Designing a minibinder for a Streptacidiphilus SsgA family regulator

The surface this binder covers is a largely hydrophobic patch of beta strands, edged by loops, on an SsgA family sporulation and cell division regulator from Streptacidiphilus. The 81-residue binder lays its first helix across the patch, while its strands meet the loops. All structures and binding effects here come from evaluating computed models, and none is measured.

Target sequence: METIERDLNASLVLPSGQLVPLEARLEYHELDPLGVRMDFRVGEGVCRWILSRDLLIEGLSRRAGAGDVKIWPLRRDGEQRLRILLVAPSGEALVDASAVEVTAFLDQTLDRVAKGQEVLEIDALIARILRRKARPM

Starting binder: MSRRATYRVFVQEPDGRWIVYRFRDPEAAAALFAQYFFTSASGSGPFRVRRVRLLTADDLPRAPDLRRAARNARGVRDFNR

In silico complex, binder last:
């Protein structure tokens, strides 16, 4: 049971519109089947954001968002891009990423856990937690 | 050499006081902003702050809250060469 991982060509979008490369990585774990981990390497640390897989899928086609993450598609010079707005108490950051790379990653996750099957993976996790409490007691 | 925007990174420390960093280099401004933004969301380390904002100088007239922050800043650090 392996983690699905992909380095992501991402950039921070500056107020001027200029793009500055941002080291990012996507991860998917079938034990957390609703979420996609987006890790940013900043300085000597790694900072993790957890995004809804469904939100990413929707954001490839239309504006989607809830709470602290908004996602929408953007065409730039004939290339499909994905814009991801991250909102925190301290402020906001706008990230630009390759739609092709995000799509390829999401396709891998869907091969592992199909859309609509995420509930069964969550139920399996809960059952394992409850079995662990009953056994090791 | 093309004309470049000057960037300002506004940082509000946990005590509420502001520091303003000024850059011509977009990559340096982005690096500092990213360091504060992403690590403050994690809640640890020396870059723990209440707020961090990145603007160009051209955007500042449209940000009255940050104009006030600049007047109240405890320091301005200039990295324009």
């Amino acid at each position: 049971m392996e983690t699905i991982e992909r380095d992501l060509n991402a950039s921070l979008v500056l107020p001027s519109g200029q793009l500055v490369p941002l080291e990012a990585r996507l991860e998917y774990h079938e034990l957390d089947p609703l979420g996609v981990r987006m890790d940013f390497r900043v300085g000597e640390g790694v900072c993790r954001w957890i995004l809804s897989r469904d939100l990413l899928i929707e954001g490839l086609s239309r504006r989607a968002g809830a709470g602290d993450v908004k996602i929408w598609p953007l065409r730039r010079d004939g290339e499909q891009r994905l814009r991801i707005l991250l909102v925190a108490p301290s402020g906001e950051a706008l990230v630009d990423a390759s739609a092709v790379e995000v799509t390829a990653f999401l396709d891998q996750t869907l091969d592992r856990v199909a859309k609509g099957q995420e509930v069964l993976e969550i139920d399996a996790l809960i059952a394992r937690i409850l079995r662990r409490k009953a056994r090791p007691m | 050499m093309s004309r470049r925007a000057t960037y300002r990174v506004f940082v509000q420390e946990p005590d509420g006081r502001w520091i303003v960093y000024r850059f011509r280099d977009p990559e340096a401004a982005a690096a500092l902003f990213a360091q504060y933004f992403f690590t403050s969301a994690s809640g640890s380390g020396p870059f723990r702050v209440r707020r961090v904002r990145l603007l160009t100088a051209d955007d500042l007239p449209r940000a009255p809250d940050l104009r006030r922050a600049a007047r109240n800043a405890r320091g301005v650090r200039d990295f324009n060469r």

Each step alters the reference, meaning the best binder so far. Substituted residues always belong to the binder, and the residues they touch to the target.

Step 1 puts tryptophan in place of Tyr7, leucine in place of Phe37, methionine in place of Phe38 and aspartate in place of Ser40. Tyr7 touches target Leu14 and Ser16, both helix phenylalanines press against Trp49 and Leu86, and Ser40 grazes Ser90. Predicted affinity is far lower, and no reliable binding pose emerges. Losing both rings from the hydrophobic patch is a plausible cause, though no substitution is isolated.

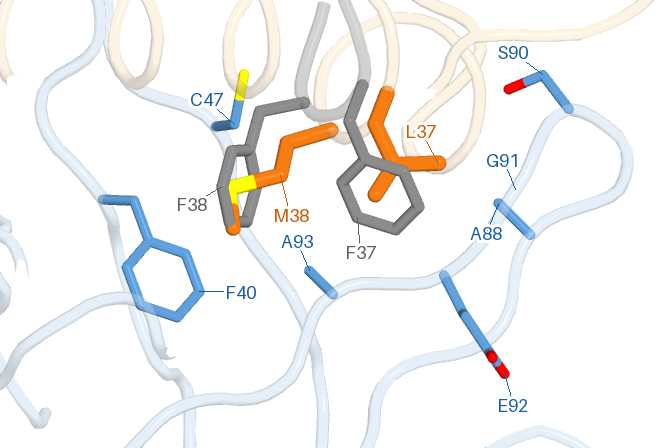
Leucine in place of Phe37 and methionine in place of Phe38 (old side chains gray, new orange), with target residues including Phe40, Cys47 and Ala93 in blue. Throughout, dashed lines are the polar contacts of just the one model drawn; only those that persist from model to model count as bonds in the text.

Step 2 tries phenylalanine in place of Tyr7 and leucine in place of Val9, both on the first strand. Tyr7 hydrogen-bonds to target Ser16, while Val9 has no steady partner. Predicted affinity is higher, making this the reference. Phe7 gives up the hydrogen bond but adds Pro15 to its packing against Leu14 and Ser16. A nonpolar ring may suit this edge better, although Leu9 could also contribute.

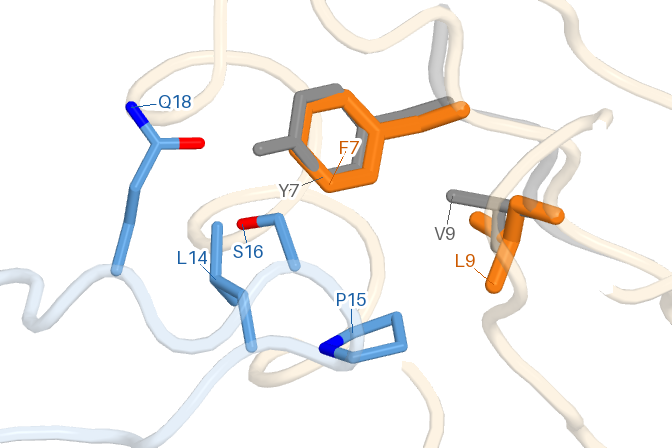
Phenylalanine in place of Tyr7 and leucine in place of Val9, with target Leu14, Pro15, Ser16 and Gln18.

Step 3 brings glutamine in place of both Thr39 and Asp59, glutamate in place of Asp65 and methionine in place of Phe79. Thr39 brushes target Cys47, Asp59 brushes Pro15, and the others lack stable contacts. The result is higher predicted affinity, so all four carry forward. Both glutamines touch only lightly, but binder Arg53 gains a hydrogen bond to the backbone of target Ser90 as binder Ser40 loses one to that residue. The contacts offer no clear explanation.

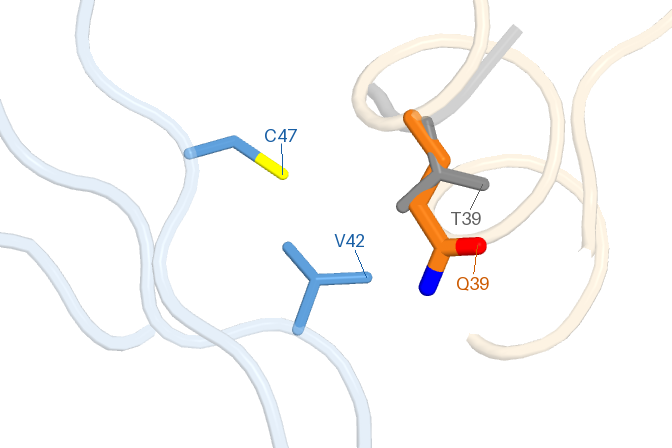
Glutamine in place of Thr39, with target Val42 and Cys47.

Step 4 uses leucine in place of Pro14, a loop residue off the interface, and lysine in place of Arg50, which skims target Pro89 and Ser90. Predicted affinity is about the same, and the reference stands. Lysine preserves the charge and the light contact. Binder Arg53 loses its hydrogen bond, suggesting that bond counts for little.

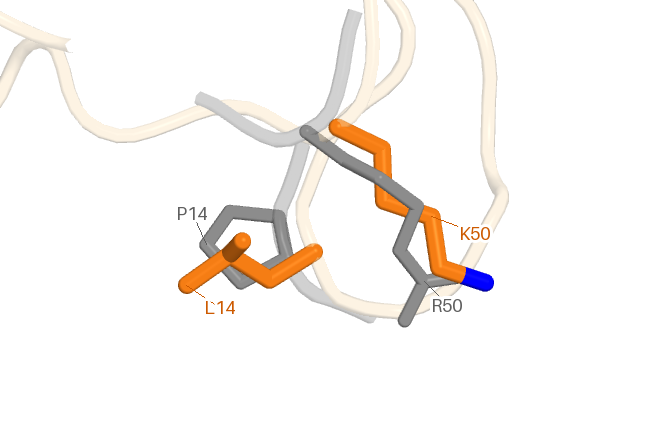
Lysine in place of Arg50 and leucine in place of Pro14.

Step 5 sets tyrosine in place of both Ala34 and Phe38 on the helix. Ala34 just reaches target Val42, whereas Phe38 nestles among Leu22, Phe40, Val42, Cys47, Trp49 and Leu86. The pair lowers predicted affinity and is dropped. Tyr34 now lies against Phe40, Val42 and Cys47 and hydrogen-bonds to Trp49. Tyr38 bonds to the Arg48 backbone but retains only Cys47 and Trp49 as packing partners. The new bonds probably fail to repay the disturbed hydrophobic fit.

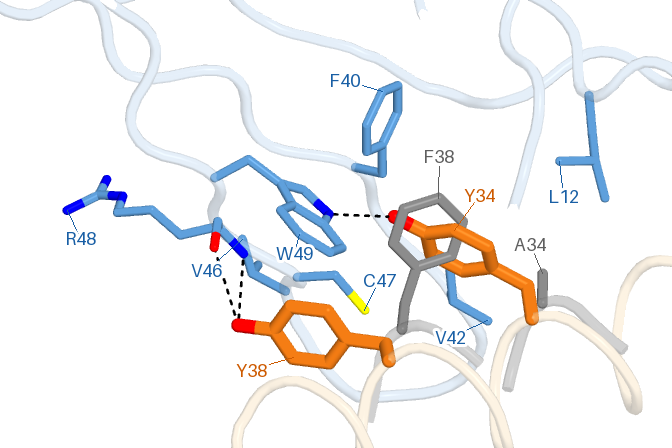
Tyrosine in place of Phe38 and Ala34, with target residues including Phe40, Val42, Cys47, Arg48 and Trp49.

Step 6 combines glutamate in place of Ala30, methionine in place of both Phe37 and Gln59, and phenylalanine in place of Leu55. Ala30 rests on target Leu14 and Val20, Phe37 lies between Trp49, Leu86 and Ala93, and the other two graze Pro15. Predicted affinity falls sharply, leaving no dependable pose. Pushing a charge against nonpolar residues or removing the ring at 37 could each be responsible.

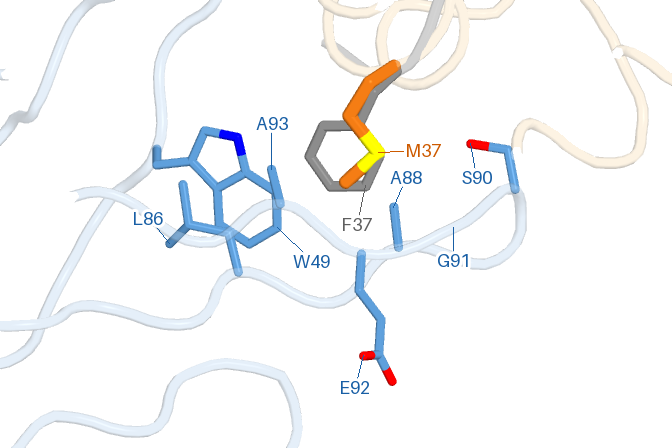
Methionine in place of Phe37, with target residues including Trp49, Leu86 and Ala88.

Step 7 has alanine in place of Pro26, isoleucine in place of Phe33, valine in place of Phe37 and histidine in place of Val52. Pro26 meets target Gln18, Phe33 covers Leu12 and Ala93, Phe37 fills its site by Trp49, and Val52 pairs backbone to backbone with Ser90. Predicted affinity is much lower, and the binder cannot be placed with confidence. Beta-branched residues may underfill the patch and weaken the helix, though the effects cannot be separated.

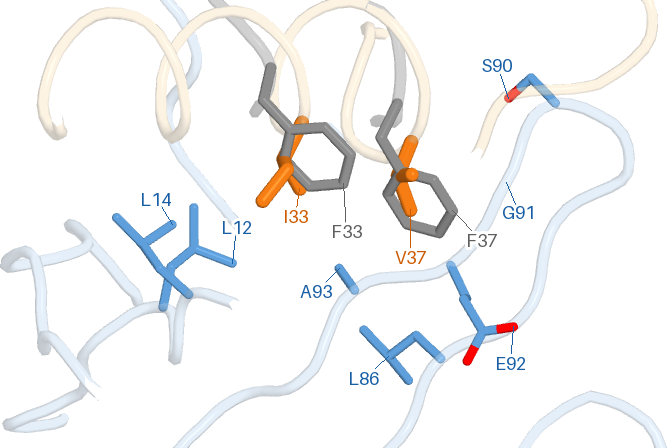
Valine in place of Phe37 and isoleucine in place of Phe33, with target residues including Leu12, Leu86 and Ala93.

Step 8 pairs alanine in place of Pro26 with glutamate in place of Gln35, helix positions that touch target Gln18 and Val42 respectively. Predicted affinity hardly moves, and neither is kept. Ala26 makes only glancing contacts, while Glu35 holds on to Val42 and hydrogen-bonds to the Gly43 backbone. Ala26 thus seems an unlikely cause of the loss in step 7.

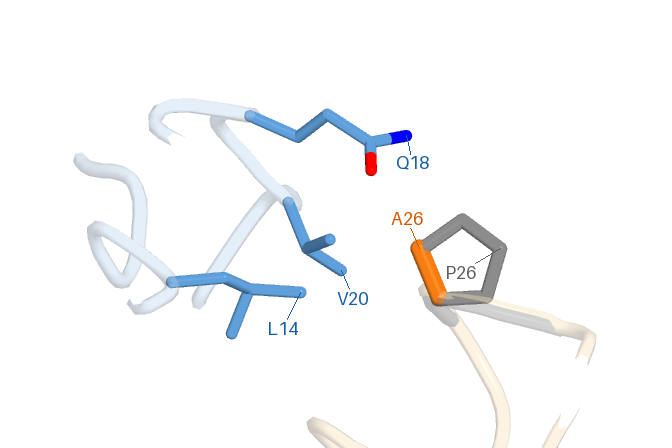
Alanine in place of Pro26, with target Leu14, Gln18 and Val20.

Step 9 introduces glutamine in place of Pro26, beside target Gln18, and tryptophan in place of Phe37, which contacts Trp49, Leu86, Ala88 and Gly91 through Ala93. Predicted affinity comes out lower. Gln26 hydrogen-bonds to Gln18, and Trp37 keeps the old partners while bonding to the Gly91 backbone. However, binder Phe38 loses its packing against Trp49, as does Val52 against Ser90, so the larger ring may displace its neighbors.

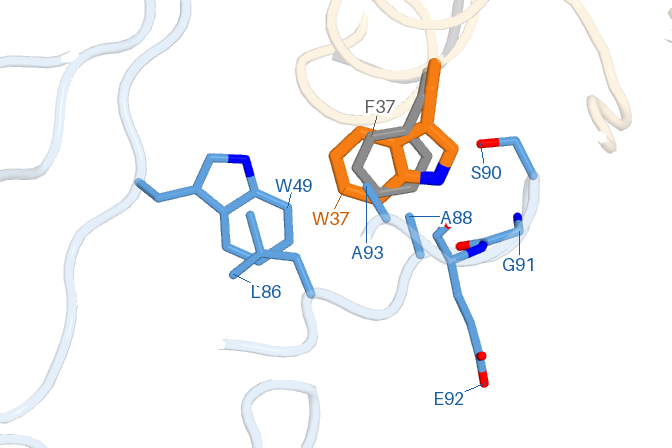
Tryptophan in place of Phe37, with target residues including Trp49, Leu86 and Gly91.

Step 10 puts alanine in place of both Val49, a loop residue that skims target Ser90, and Gly75, on a strand with no steady target contact. Predicted affinity rises, and this becomes the reference. The contacts at both positions are unchanged and do not explain the gain; an effect on the binder's own fold is possible.

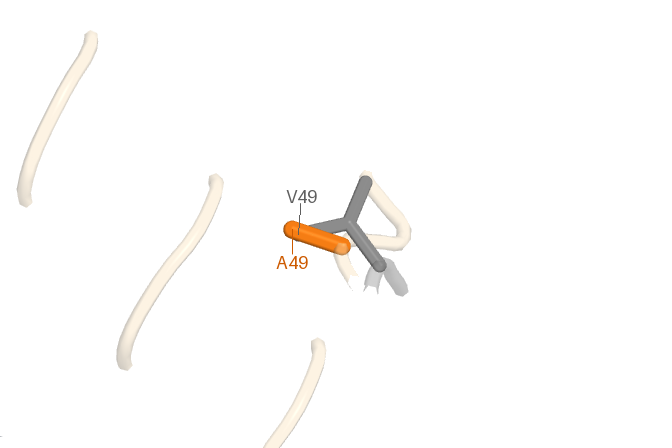
Alanine in place of Val49.

Step 11 tests leucine in place of Pro14 and glutamate in place of Pro61, both in loops outside the interface. There is no appreciable change in predicted affinity, so the reference stays. Neither new residue engages the target, which probably explains the indifference.

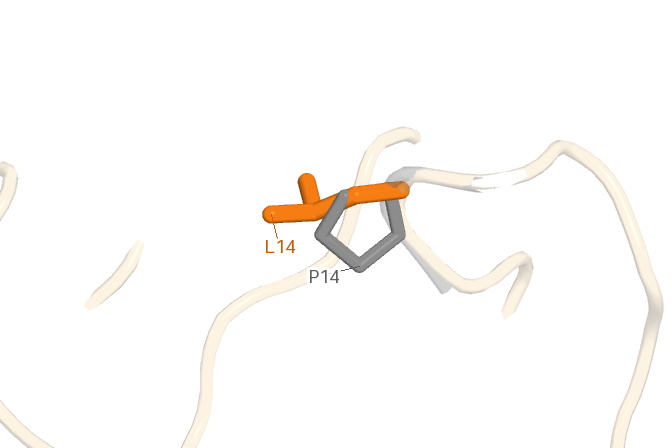
Leucine in place of Pro14.

Step 12 takes glutamate in place of Ala49, lightly touching target Ser90, and arginine in place of Leu54, a strand residue resting on Pro15. Predicted affinity is far lower. Neither replacement holds a target contact, and binder Phe7, Phe38 and Val52 lose their packing against Pro15, Trp49 and Ser90 respectively. One or both charges appear to shift how the binder sits.

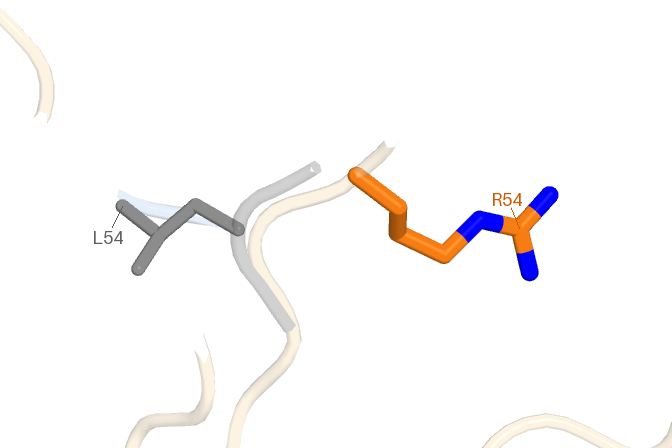
Arginine in place of Leu54, with the old binder laid onto the new pose.

Step 13 places tyrosine in place of Phe7, proline in place of Gln39, glutamate in place of Arg50 and alanine in place of Pro61. In the reference, Phe7 covers target Leu14 through Ser16, Gln39 now hydrogen-bonds to the Val42 backbone, Arg50 grazes Pro89 and Ser90, and Pro61 has no partner. Together they give lower predicted affinity. Tyr7 bonds to Ser16 and Gln18 but leaves Pro15, consistent with step 2. Pro39 loses the Val42 bond and may also distort the helix.

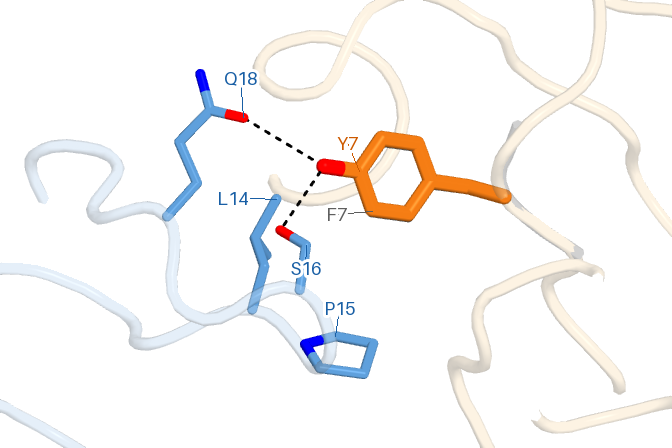
Tyrosine in place of Phe7, with target Leu14, Pro15, Ser16 and Gln18.

Step 14 tries methionine in place of Glu27, which leans on target Val20, and glutamine in place of Arg50, at the fringe by Pro89 and Ser90. Predicted affinity stays roughly level, and neither is adopted. Both keep the old contacts, suggesting that charge matters little at these positions.

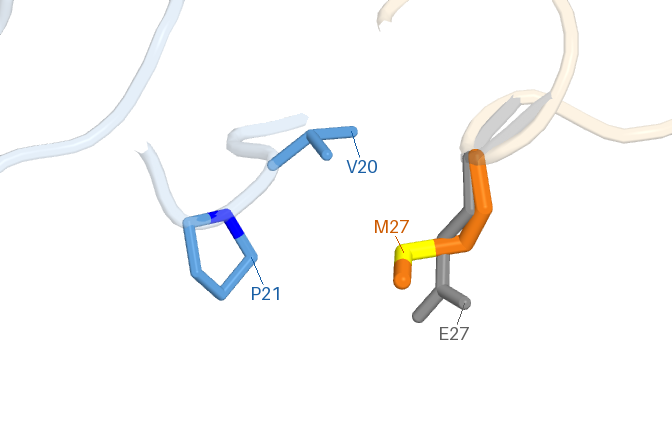
Methionine in place of Glu27, with target Val20 and Pro21.

Step 15 uses arginine in place of Glu27 and isoleucine in place of Leu54, the partners of target Val20 and Pro15. With predicted affinity essentially unchanged, the reference holds. Arg27 only brushes Val20 and Pro21, while Ile54 still covers Pro15. Read alongside step 12, this suggests that position 54 prefers a nonpolar side chain.

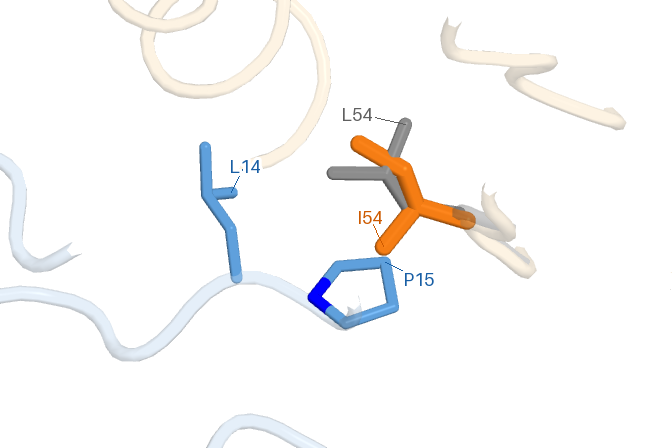
Isoleucine in place of Leu54, with target Leu14 and Pro15.

Step 16 combines histidine in place of Gln35, methionine in place of Ala41, lysine in place of Arg50 and glutamate in place of Thr56. Gln35 contacts target Val42, and Thr56 contacts Pro15 and Ser16; Ala41 just reaches Trp49 and Ala88, and Arg50 skims Pro89 and Ser90. Predicted affinity is lower. His35 adds Gly43, and Met41 settles against Trp49 and Ala88, but binder Phe38 loses Trp49. Methionine may crowd that ring aside, though the other substitutions could contribute.

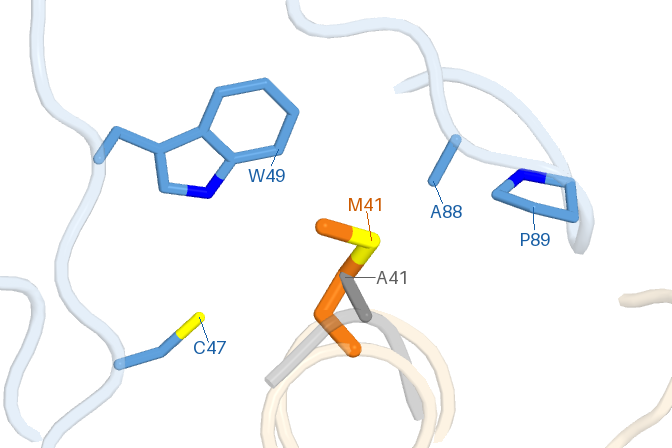
Methionine in place of Ala41, with target Cys47, Trp49, Ala88 and Pro89.

The best design is the reference from step 10, carrying Phe7, Leu9, Gln39, Ala49, Gln59, Glu65, Ala75 and Met79. Its predicted affinity is far higher than the starting binder's, and its interface is modelled with confidence.

Final binder: MSRRATFRLFVQEPDGRWIVYRFRDPEAAAALFAQYFFQSASGSGPFRARRVRLLTADQLPRAPELRRAARNARAVRDMNR

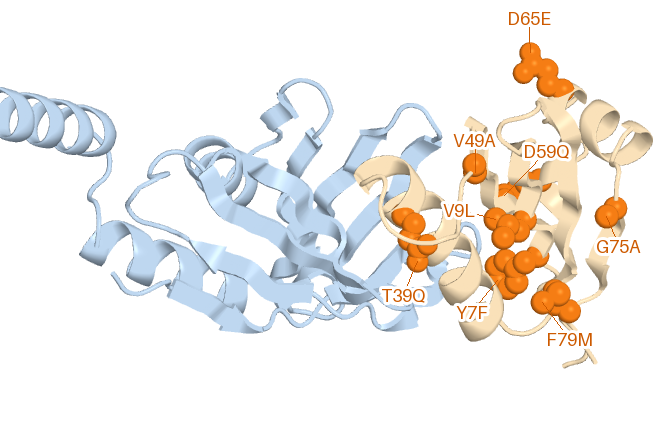
The final complex, with the target pale blue, the binder pale orange and side chains that differ from the start as orange spheres.

For this target, the predictions favor a helix that presents phenylalanines at binder positions 33, 37 and 38 to the hydrophobic patch, with small residues at 30, 34 and 41. At the edges, they favor phenylalanine at 7 and leucine or isoleucine at 54 against target Pro15, plus backbone pairing between binder Val52 and target Ser90. Binder positions 14, 27 and 50 look permissive. Although the substitutions all come in groups, the predictions argue against charges at 30, 49 or 54, proline at 39, and any added bulk or hydrogen bond that costs the central phenylalanines their packing.